# An antibody Fv against S-adenosylmethionine decarboxylase

The starting design was an antibody Fv whose heavy chain (HC) and light chain (LC) sat across helices, strands and loops of the S-adenosylmethionine decarboxylase proenzyme from Chloroflexota. All structures and outcomes here were computed, and none was tested experimentally.

Target sequence: MTVQVNTLKLGEHFICDLSDCDRELLLDAERASELFTRAVDESGLTIVNKGFYKFNPHGFTCFLLLAESHASLHAWPEYGYCAIDLFTCNLSLDISPLVGRLQELFGAKHCSVYHLDRAAEVREPVLI

Starting design: VH: QVQLLQGGAGLLKPSETLSLTCAVYGGSVSEYSWSWIRQPPGKGLEWIGEINPIGFTYYNPSLESRISISVDTSKNQVFLRVRFVTAADTAVYFCSGEGFDLDTKIYFSIWGQGTMVTVSS VL: DIVMTQSPLSLPVTPGEPASISCRSSQSLESAIDKNRLVWYLQKPGQAPHLLIYLASKRYSGVPGRFSGSGSGTDFTLKISRVEVEDVGVYYCMQIHSKVDTFGQGTKLEIK

Folding the sequences together gives this model.
Amino acid sequence: MTVQVNTLKLGEHFICDLSDCDRELLLDAERASELFTRAVDESGLTIVNKGFYKFNPHGFTCFLLLAESHASLHAWPEYGYCAIDLFTCNLSLDISPLVGRLQELFGAKHCSVYHLDRAAEVREPVLI
Amino acid sequence: QVQLLQGGAGLLKPSETLSLTCAVYGGSVSEYSWSWIRQPPGKGLEWIGEINPIGFTYYNPSLESRISISVDTSKNQVFLRVRFVTAADTAVYFCSGEGFDLDTKIYFSIWGQGTMVTVSS
Amino acid sequence: DIVMTQSPLSLPVTPGEPASISCRSSQSLESAIDKNRLVWYLQKPGQAPHLLIYLASKRYSGVPGRFSGSGSGTDFTLKISRVEVEDVGVYYCMQIHSKVDTFGQGTKLEIK
């Protein structure tokens, strides 16, 4: 029998790789950022602030500060690839459908997902 | 201008492994998606599979257990292997490249000349 | 897999007259951003296929203006406004919407 004393889950983290995305969409960084923002909003997460940066010659980063944590998107149009972090401390909300929605919106033929519980273990303190 | 030159063995015995190459000139193999397509004599086109710029592969489910597609960036080449061939694998095999020029937003499509592969009975 | 069905499979045409080829998919090829992921190829006798139309309606570079593509969802059409002798060959539609690409059966265009 495993005792669940001190098992703590404070957040869920989805680390998503989208491949074979629509490259023309990823070149339209403002539109792609807006689609990402809308999808996150429609999933029930509360957006507090937004950061957006376009790289030269291509690519962009969109970062959404959430009341419950964050969501981020890094786009590489040259590879048709997006790296996505979805982190939420709102454990009453299931955001796994958001991953499928993002795959559809960005036209990705493949999506690889790692799902991590945050603060799932209490670690020994390290004195520095 | 990107050009494709196909190579590899054209005559095989049953159960052998088909190995085909597609050499890429005038462009980088790592910047495009590459597909293999075959056409049995007198029949239509059949998609075999694809490898994308980050190395992920998609295969026709009917062939998936026998197929591998790979890229060698040092040789600037795309490869197709088909294991355990039978007479049903007799076809012309094509390699095809797809890309999207980020500056001009122009779609790129190019096909190799085709390699006739015959599997004896 | 998405099944692609072309009609007609054989299309005899008099030079100078129009031609129309239909392609139907078993599932919608429309993306969430309203792009239709269908392409048209022509394979002339003895040659590899070459691209005519992408995204259902966009003409590939160097393709004559007499070729046009239309349609959305599950129903797509390739039209040749005035067939020329050099247009003979087999026309294929192909979907690139799913992770497994699939071709139609082909339509053989011939001069009668």

Numbering is sequential along each chain, not by an antibody scheme. Binder residues carry HC or LC, and residues without a chain label belong to the target.

In CDR-H3, HC Phe100 and HC Leu102 lay against the surface around target Leu27, while CDR-H2 covered Ser19, Asp20, Tyr79 and His110. LC Lys35 formed salt bridges with Asp22 and Glu24, and HC Glu50 and LC Asp101 paired with Lys109. Each round mutated the best design so far, called the incumbent.

## Around target Glu24, Lys109 and His110

Round 1 changed LC Lys58 to Arg and LC Lys99 to Glu, and the predicted interaction with the target was strengthened. LC Lys58 had only grazed Glu24, whereas arginine formed a salt bridge with it. LC Lys99 had brushed the like-charged Lys109, whereas glutamate hydrogen-bonded to His110. Better charge matching plausibly helped, though the round did not separate the mutations. Both were carried forward.

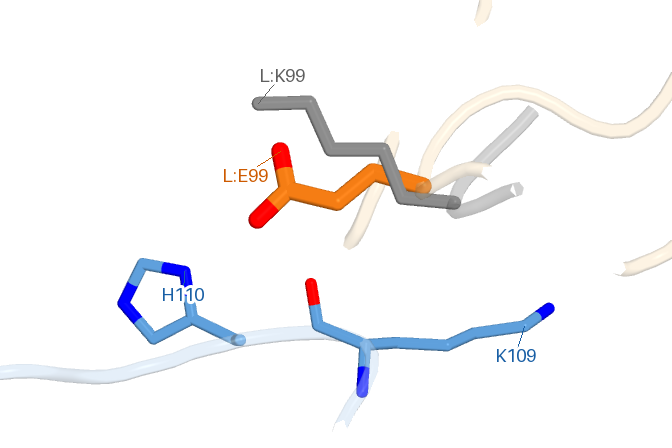
LC Lys99 to Glu near Lys109 and His110, with the old side chain gray, the new one orange and target residues blue. The close-ups each come from a single predicted structure, whose polar contacts are dashed; the description keeps to bonds found in a majority of the models.

In round 2, given HC Tyr58 to Glu and LC Ile96 to Val, predicted binding stayed level. The tyrosine's hydrogen bonds to Ser19 and Asp20 disappeared, as did the bond from LC Glu99 to His110. LC position 96 skimmed Lys109 with either side chain. The lost bonds were apparently dispensable, but with no gain the incumbent stayed.

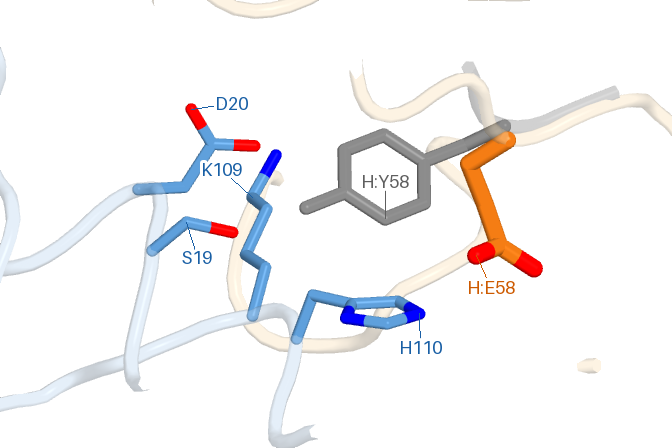
HC Tyr58 to Glu, with target Ser19, Asp20, Lys109 and His110.

Round 3 combined HC Ser109 to Asp with LC Glu99 to Lys, and the modelled grip was no tighter or looser than before. HC position 109 made no lasting contact in either form. The restored lysine gave up the His110 hydrogen bond, hinting that LC Arg58 had mattered more in round 1. Neither mutation was kept.

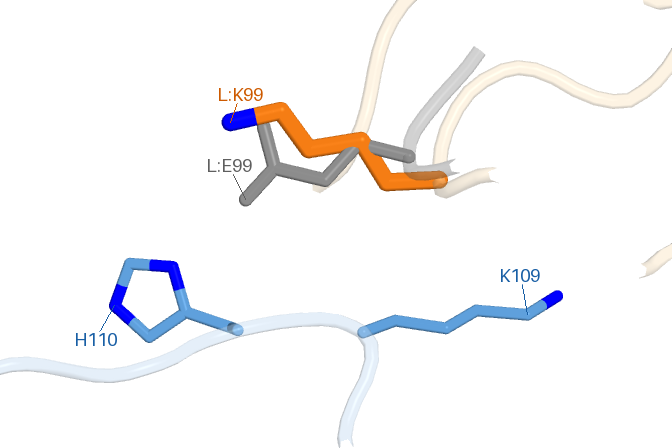
LC Glu99 to Lys beside target Lys109 and His110.

Round 4 brought HC Phe56 to Ser and HC Tyr58 to Phe, and predicted affinity was neither gained nor lost. Serine abandoned the packing against Ser19 and His110. The new phenylalanine still touched His110 but had no hydroxyl for hydrogen bonding. A new backbone hydrogen bond from LC Ser98 to Lys109 may have compensated. The incumbent stood.

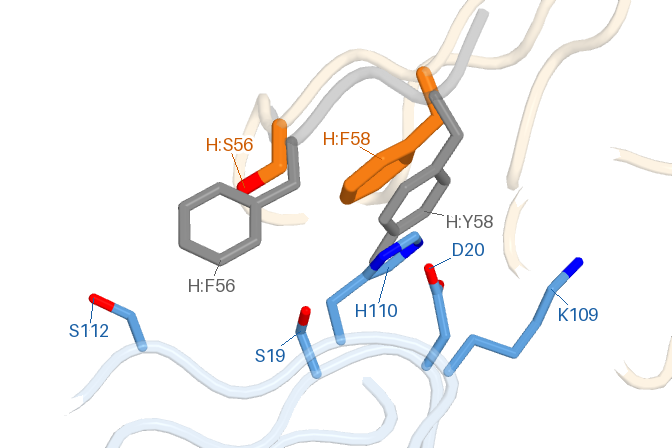
HC Tyr58 to Phe and HC Phe56 to Ser, with target Ser19, Asp20, Lys109 and His110.

In round 5, swapping HC Phe56 to Lys and LC Glu99 to Lys left a weaker predicted binder. HC Lys56 kept contact with His110 but not Ser19, the light chain lost its His110 hydrogen bond, and HC Ile54 came away from Tyr81. Because round 3 had tolerated the same LC reversion, suspicion fell on HC Lys56, or on the combined positive charge near target Lys109.

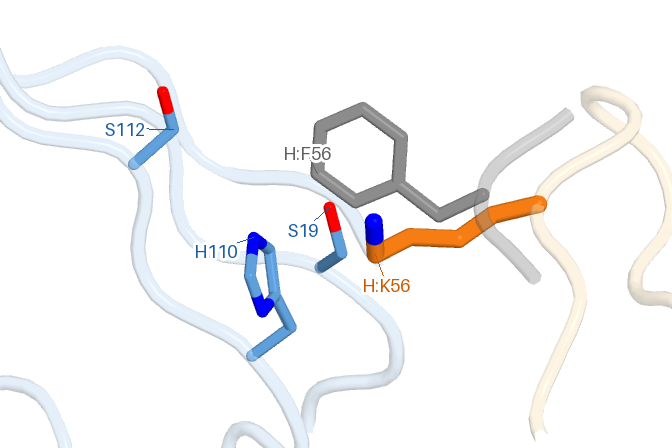
HC Phe56 to Lys near target Ser19, His110 and Ser112.

## The Leu27 patch and its acidic neighbours

Round 6 paired HC Leu102 to His with LC Ala32 to Tyr, and the outcome was a large loss of predicted binding. The leucine had nestled among Leu27, His58, Pro77 and Glu78, and the alanine against Glu104 and Leu105. The variant could not be placed reliably, so its contacts were unknown. A polar ring replacing leucine, or a bulky ring replacing a methyl group, could each have spoiled the fit.

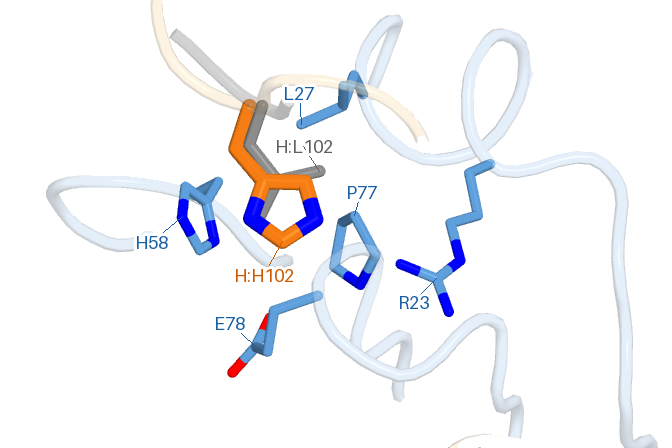
HC Leu102 to His, with target Leu27, His58, Pro77 and Glu78.

Round 7 changed LC Lys35 to Asn and LC Glu99 to His, and the computed interaction was weakened. Asparagine offered a hydrogen bond to Glu24 in place of the salt bridges to Asp22 and Glu24. Histidine leaned on Lys109 instead of bonding to His110. Elsewhere, the LC Ile96 backbone gained a hydrogen bond to Lys109, and LC Ala32 left Glu104. Removing a positive charge from an acidic patch was a likely cost.

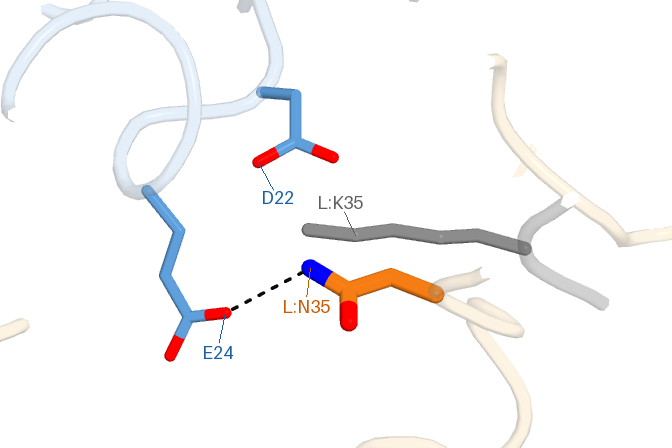
LC Lys35 to Asn beside target Asp22 and Glu24.

In round 8, with HC Tyr58 to Leu and HC Phe100 to Val, predicted binding dropped sharply. Leucine traded the tyrosine's contacts for packing against Lys109. The phenylalanine had spanned Arg23, Glu24 and Leu27, but valine reached only Arg23. Since other replacements of HC Tyr58 had been tolerated, the missing HC Phe100 ring was the likelier cause.

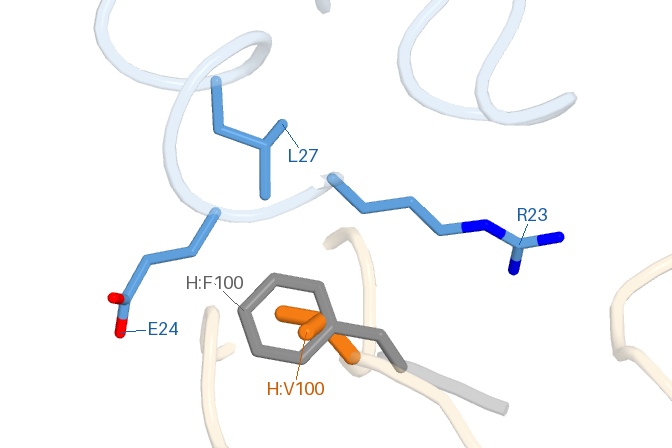
HC Phe100 to Val near target Arg23, Glu24 and Leu27.

Round 9 combined HC Leu102 to His with LC Arg58 to Asn, and the modelled grip was far looser than before. The mutations removed a well-packed leucine and a salt-bridge partner of Glu24, and no trustworthy binding arrangement emerged. Sharing the histidine with round 6 cast suspicion on it, although it was never tested alone.

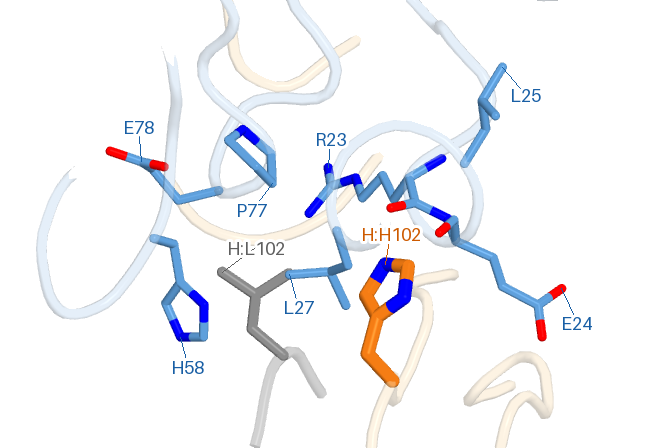
HC Leu102 to His, with the variant overlaid on the earlier design's pose, near target Leu27, His58, Pro77 and Glu78.

## The heavy-chain rim

Round 10 brought HC Glu31 to Asp and HC Ser109 to Asn, and computed affinity was neither gained nor lost. Shortening the glutamate removed only a glancing touch on Arg23, and HC position 109 still had no persistent partner. Such peripheral residues probably had little to contribute. The round 1 design remained the incumbent.

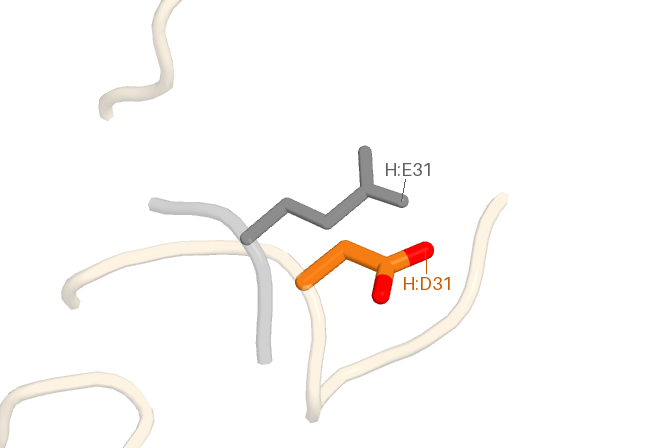
HC Glu31 to Asp, with no target residue near enough to draw.

## The salt bridges and CDR-H3

In round 11, swapping LC Lys35 to Tyr and LC Arg58 to Thr left a much weaker predicted binder. Tyrosine lay against Glu24 and hydrogen-bonded to it, while threonine found no stable contact. Both positions lost their salt bridges, and a new one from LC Arg37 to Asp22 evidently fell short. The acidic patch seemed to prefer positive partners over merely polar ones.

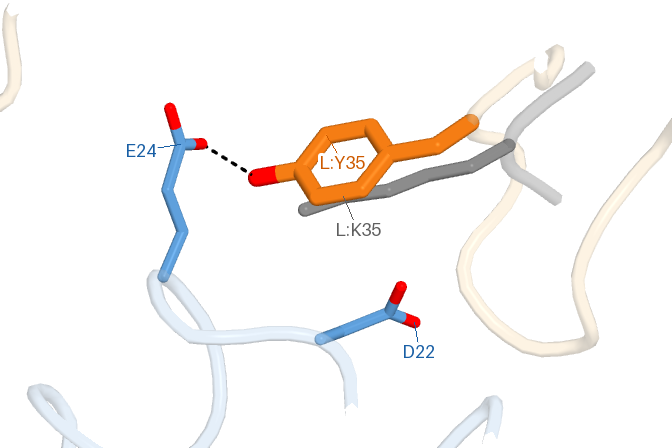
LC Lys35 to Tyr, with target Asp22 and Glu24.

Round 12 paired HC Leu102 to Gly with LC Lys35 to Asp, and the outcome was a large loss of modelled binding. No dependable placement was found, leaving only chemical inference. Glycine removed the side chain that had covered Leu27 and Pro77, and aspartate put a negative charge where Asp22 and Glu24 would be expected to repel it.

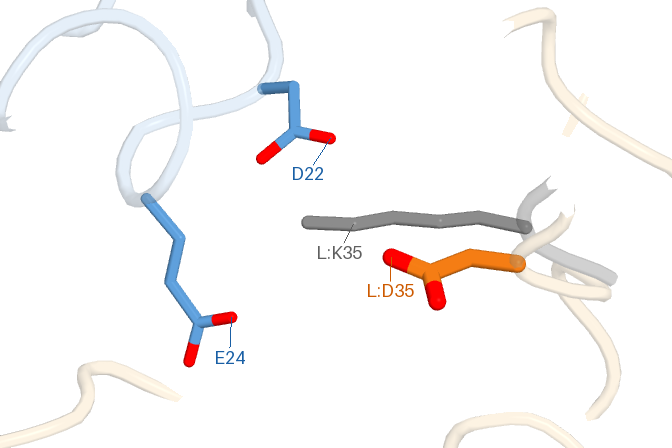
LC Lys35 to Asp beside target Asp22 and Glu24.

Round 13 changed HC Phe100 to Leu and LC Arg58 to Val, and the predicted interaction was weakened. Leucine retained Glu24 but lost Arg23 and Leu27, while valine gave up the Glu24 salt bridge. As in round 8, an aliphatic side chain covered less of the helix than the ring had, though either mutation could have contributed.

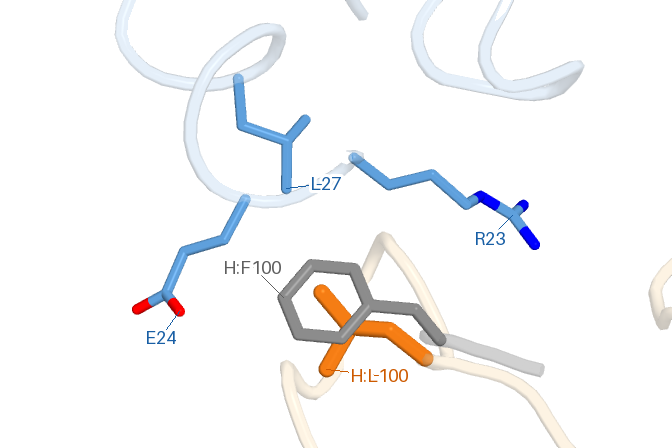
HC Phe100 to Leu, with target Arg23, Glu24 and Leu27.

## CDR-H2 and its neighbouring loops

In round 14, given HC Phe56 to Arg and LC Asp101 to Leu, predicted binding dropped steeply. The phenylalanine had rested on Ser19 and His110, and the aspartate had paired with Lys109. The variant's position on the target was uncertain. Adding a positive charge while removing a negative one may have made the binder a poor match for the strand bearing Lys109.

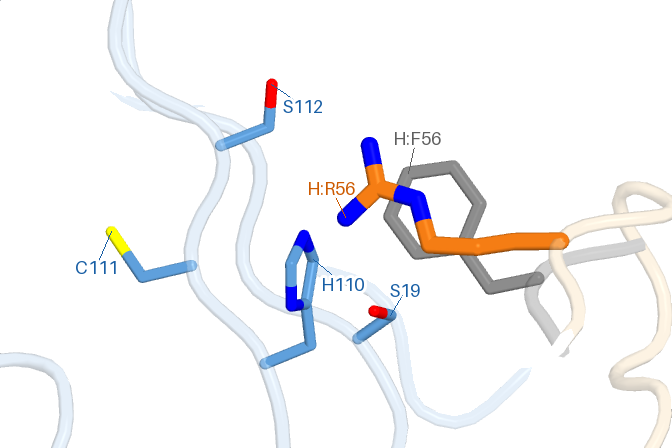
HC Phe56 to Arg, with the variant overlaid on the earlier design's pose, near target Ser19, His110, Cys111 and Ser112.

Round 15 combined HC Phe56 to Ser with HC Leu102 to Tyr, and the computed grip was far looser. Serine again fell out of contact, which round 4 had tolerated. Tyrosine still met Leu27, His58 and Glu78 but missed Pro77. That modest change hardly explained so large a loss, although the bigger, more polar ring may have fitted poorly.

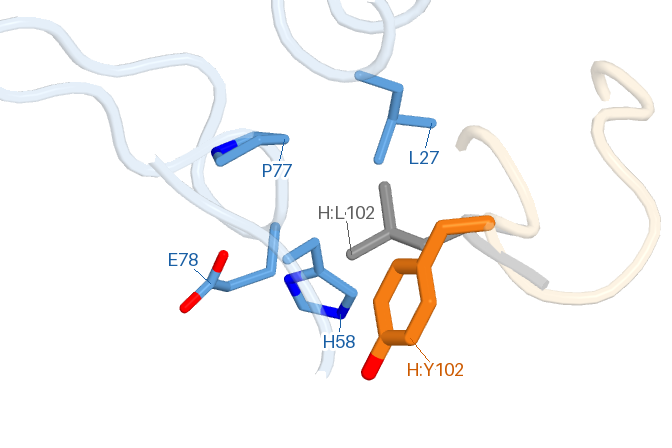
HC Leu102 to Tyr among target Leu27, His58, Pro77 and Glu78.

Round 16 brought HC Pro53 to Leu and HC Tyr58 to Gly, and predicted affinity was gained. Leucine kept the proline's contact with Tyr79 and also reached Arg23. Glycine surrendered the tyrosine's contacts, but HC Asn52 picked up a hydrogen bond to Ser19. Wider packing or a resettled loop might explain the gain, and neither mutation could be credited alone. This variant became the incumbent.

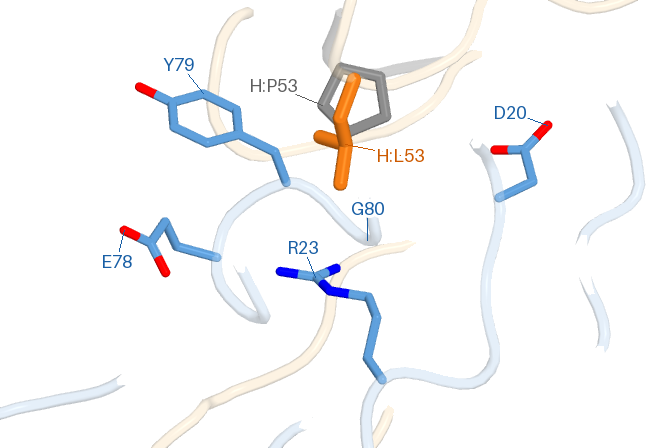
HC Pro53 to Leu near target Asp20, Arg23, Glu78 and Tyr79.

## The whole interface

The best design came from round 16 and carried LC Lys58 to Arg, LC Lys99 to Glu, HC Pro53 to Leu and HC Tyr58 to Gly. Its predicted binding was far better than the start's, and its interface was modelled with moderate confidence. LC Glu99 now rested against Lys109 rather than bonding to His110.

Final design: VH: QVQLLQGGAGLLKPSETLSLTCAVYGGSVSEYSWSWIRQPPGKGLEWIGEINLIGFTGYNPSLESRISISVDTSKNQVFLRVRFVTAADTAVYFCSGEGFDLDTKIYFSIWGQGTMVTVSS VL: DIVMTQSPLSLPVTPGEPASISCRSSQSLESAIDKNRLVWYLQKPGQAPHLLIYLASRRYSGVPGRFSGSGSGTDFTLKISRVEVEDVGVYYCMQIHSEVDTFGQGTKLEIK

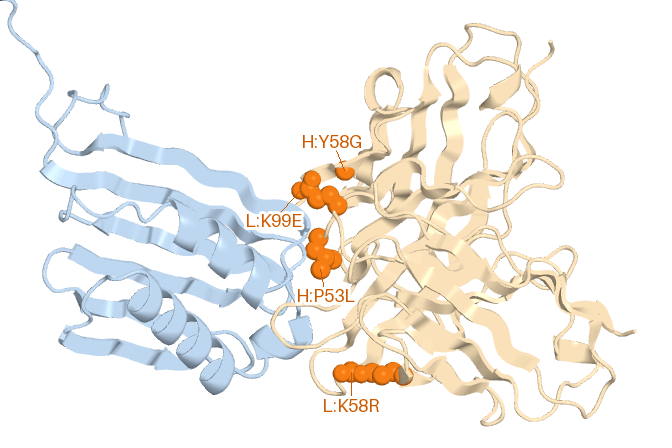
The final complex, with the target pale blue, the binder pale orange and side chains that differ from the start as orange spheres.

Because mutations came in pairs, the preferences of single positions remained inferences. The predictions favored an aromatic ring at HC 100 and leucine at HC 102 over the Leu27 patch. They favored positive side chains at LC 35 and LC 58 facing Asp22 and Glu24, with acidic residues, notably LC Asp101, retained near Lys109. Leucine at HC 53 was favored together with glycine at HC 58, while HC 31 and HC 109 seemed to matter little. They argued against shrinking HC Phe100, replacing HC Leu102 with a ring or glycine, stripping charge from the light-chain salt bridges, and placing a positive side chain at HC 56.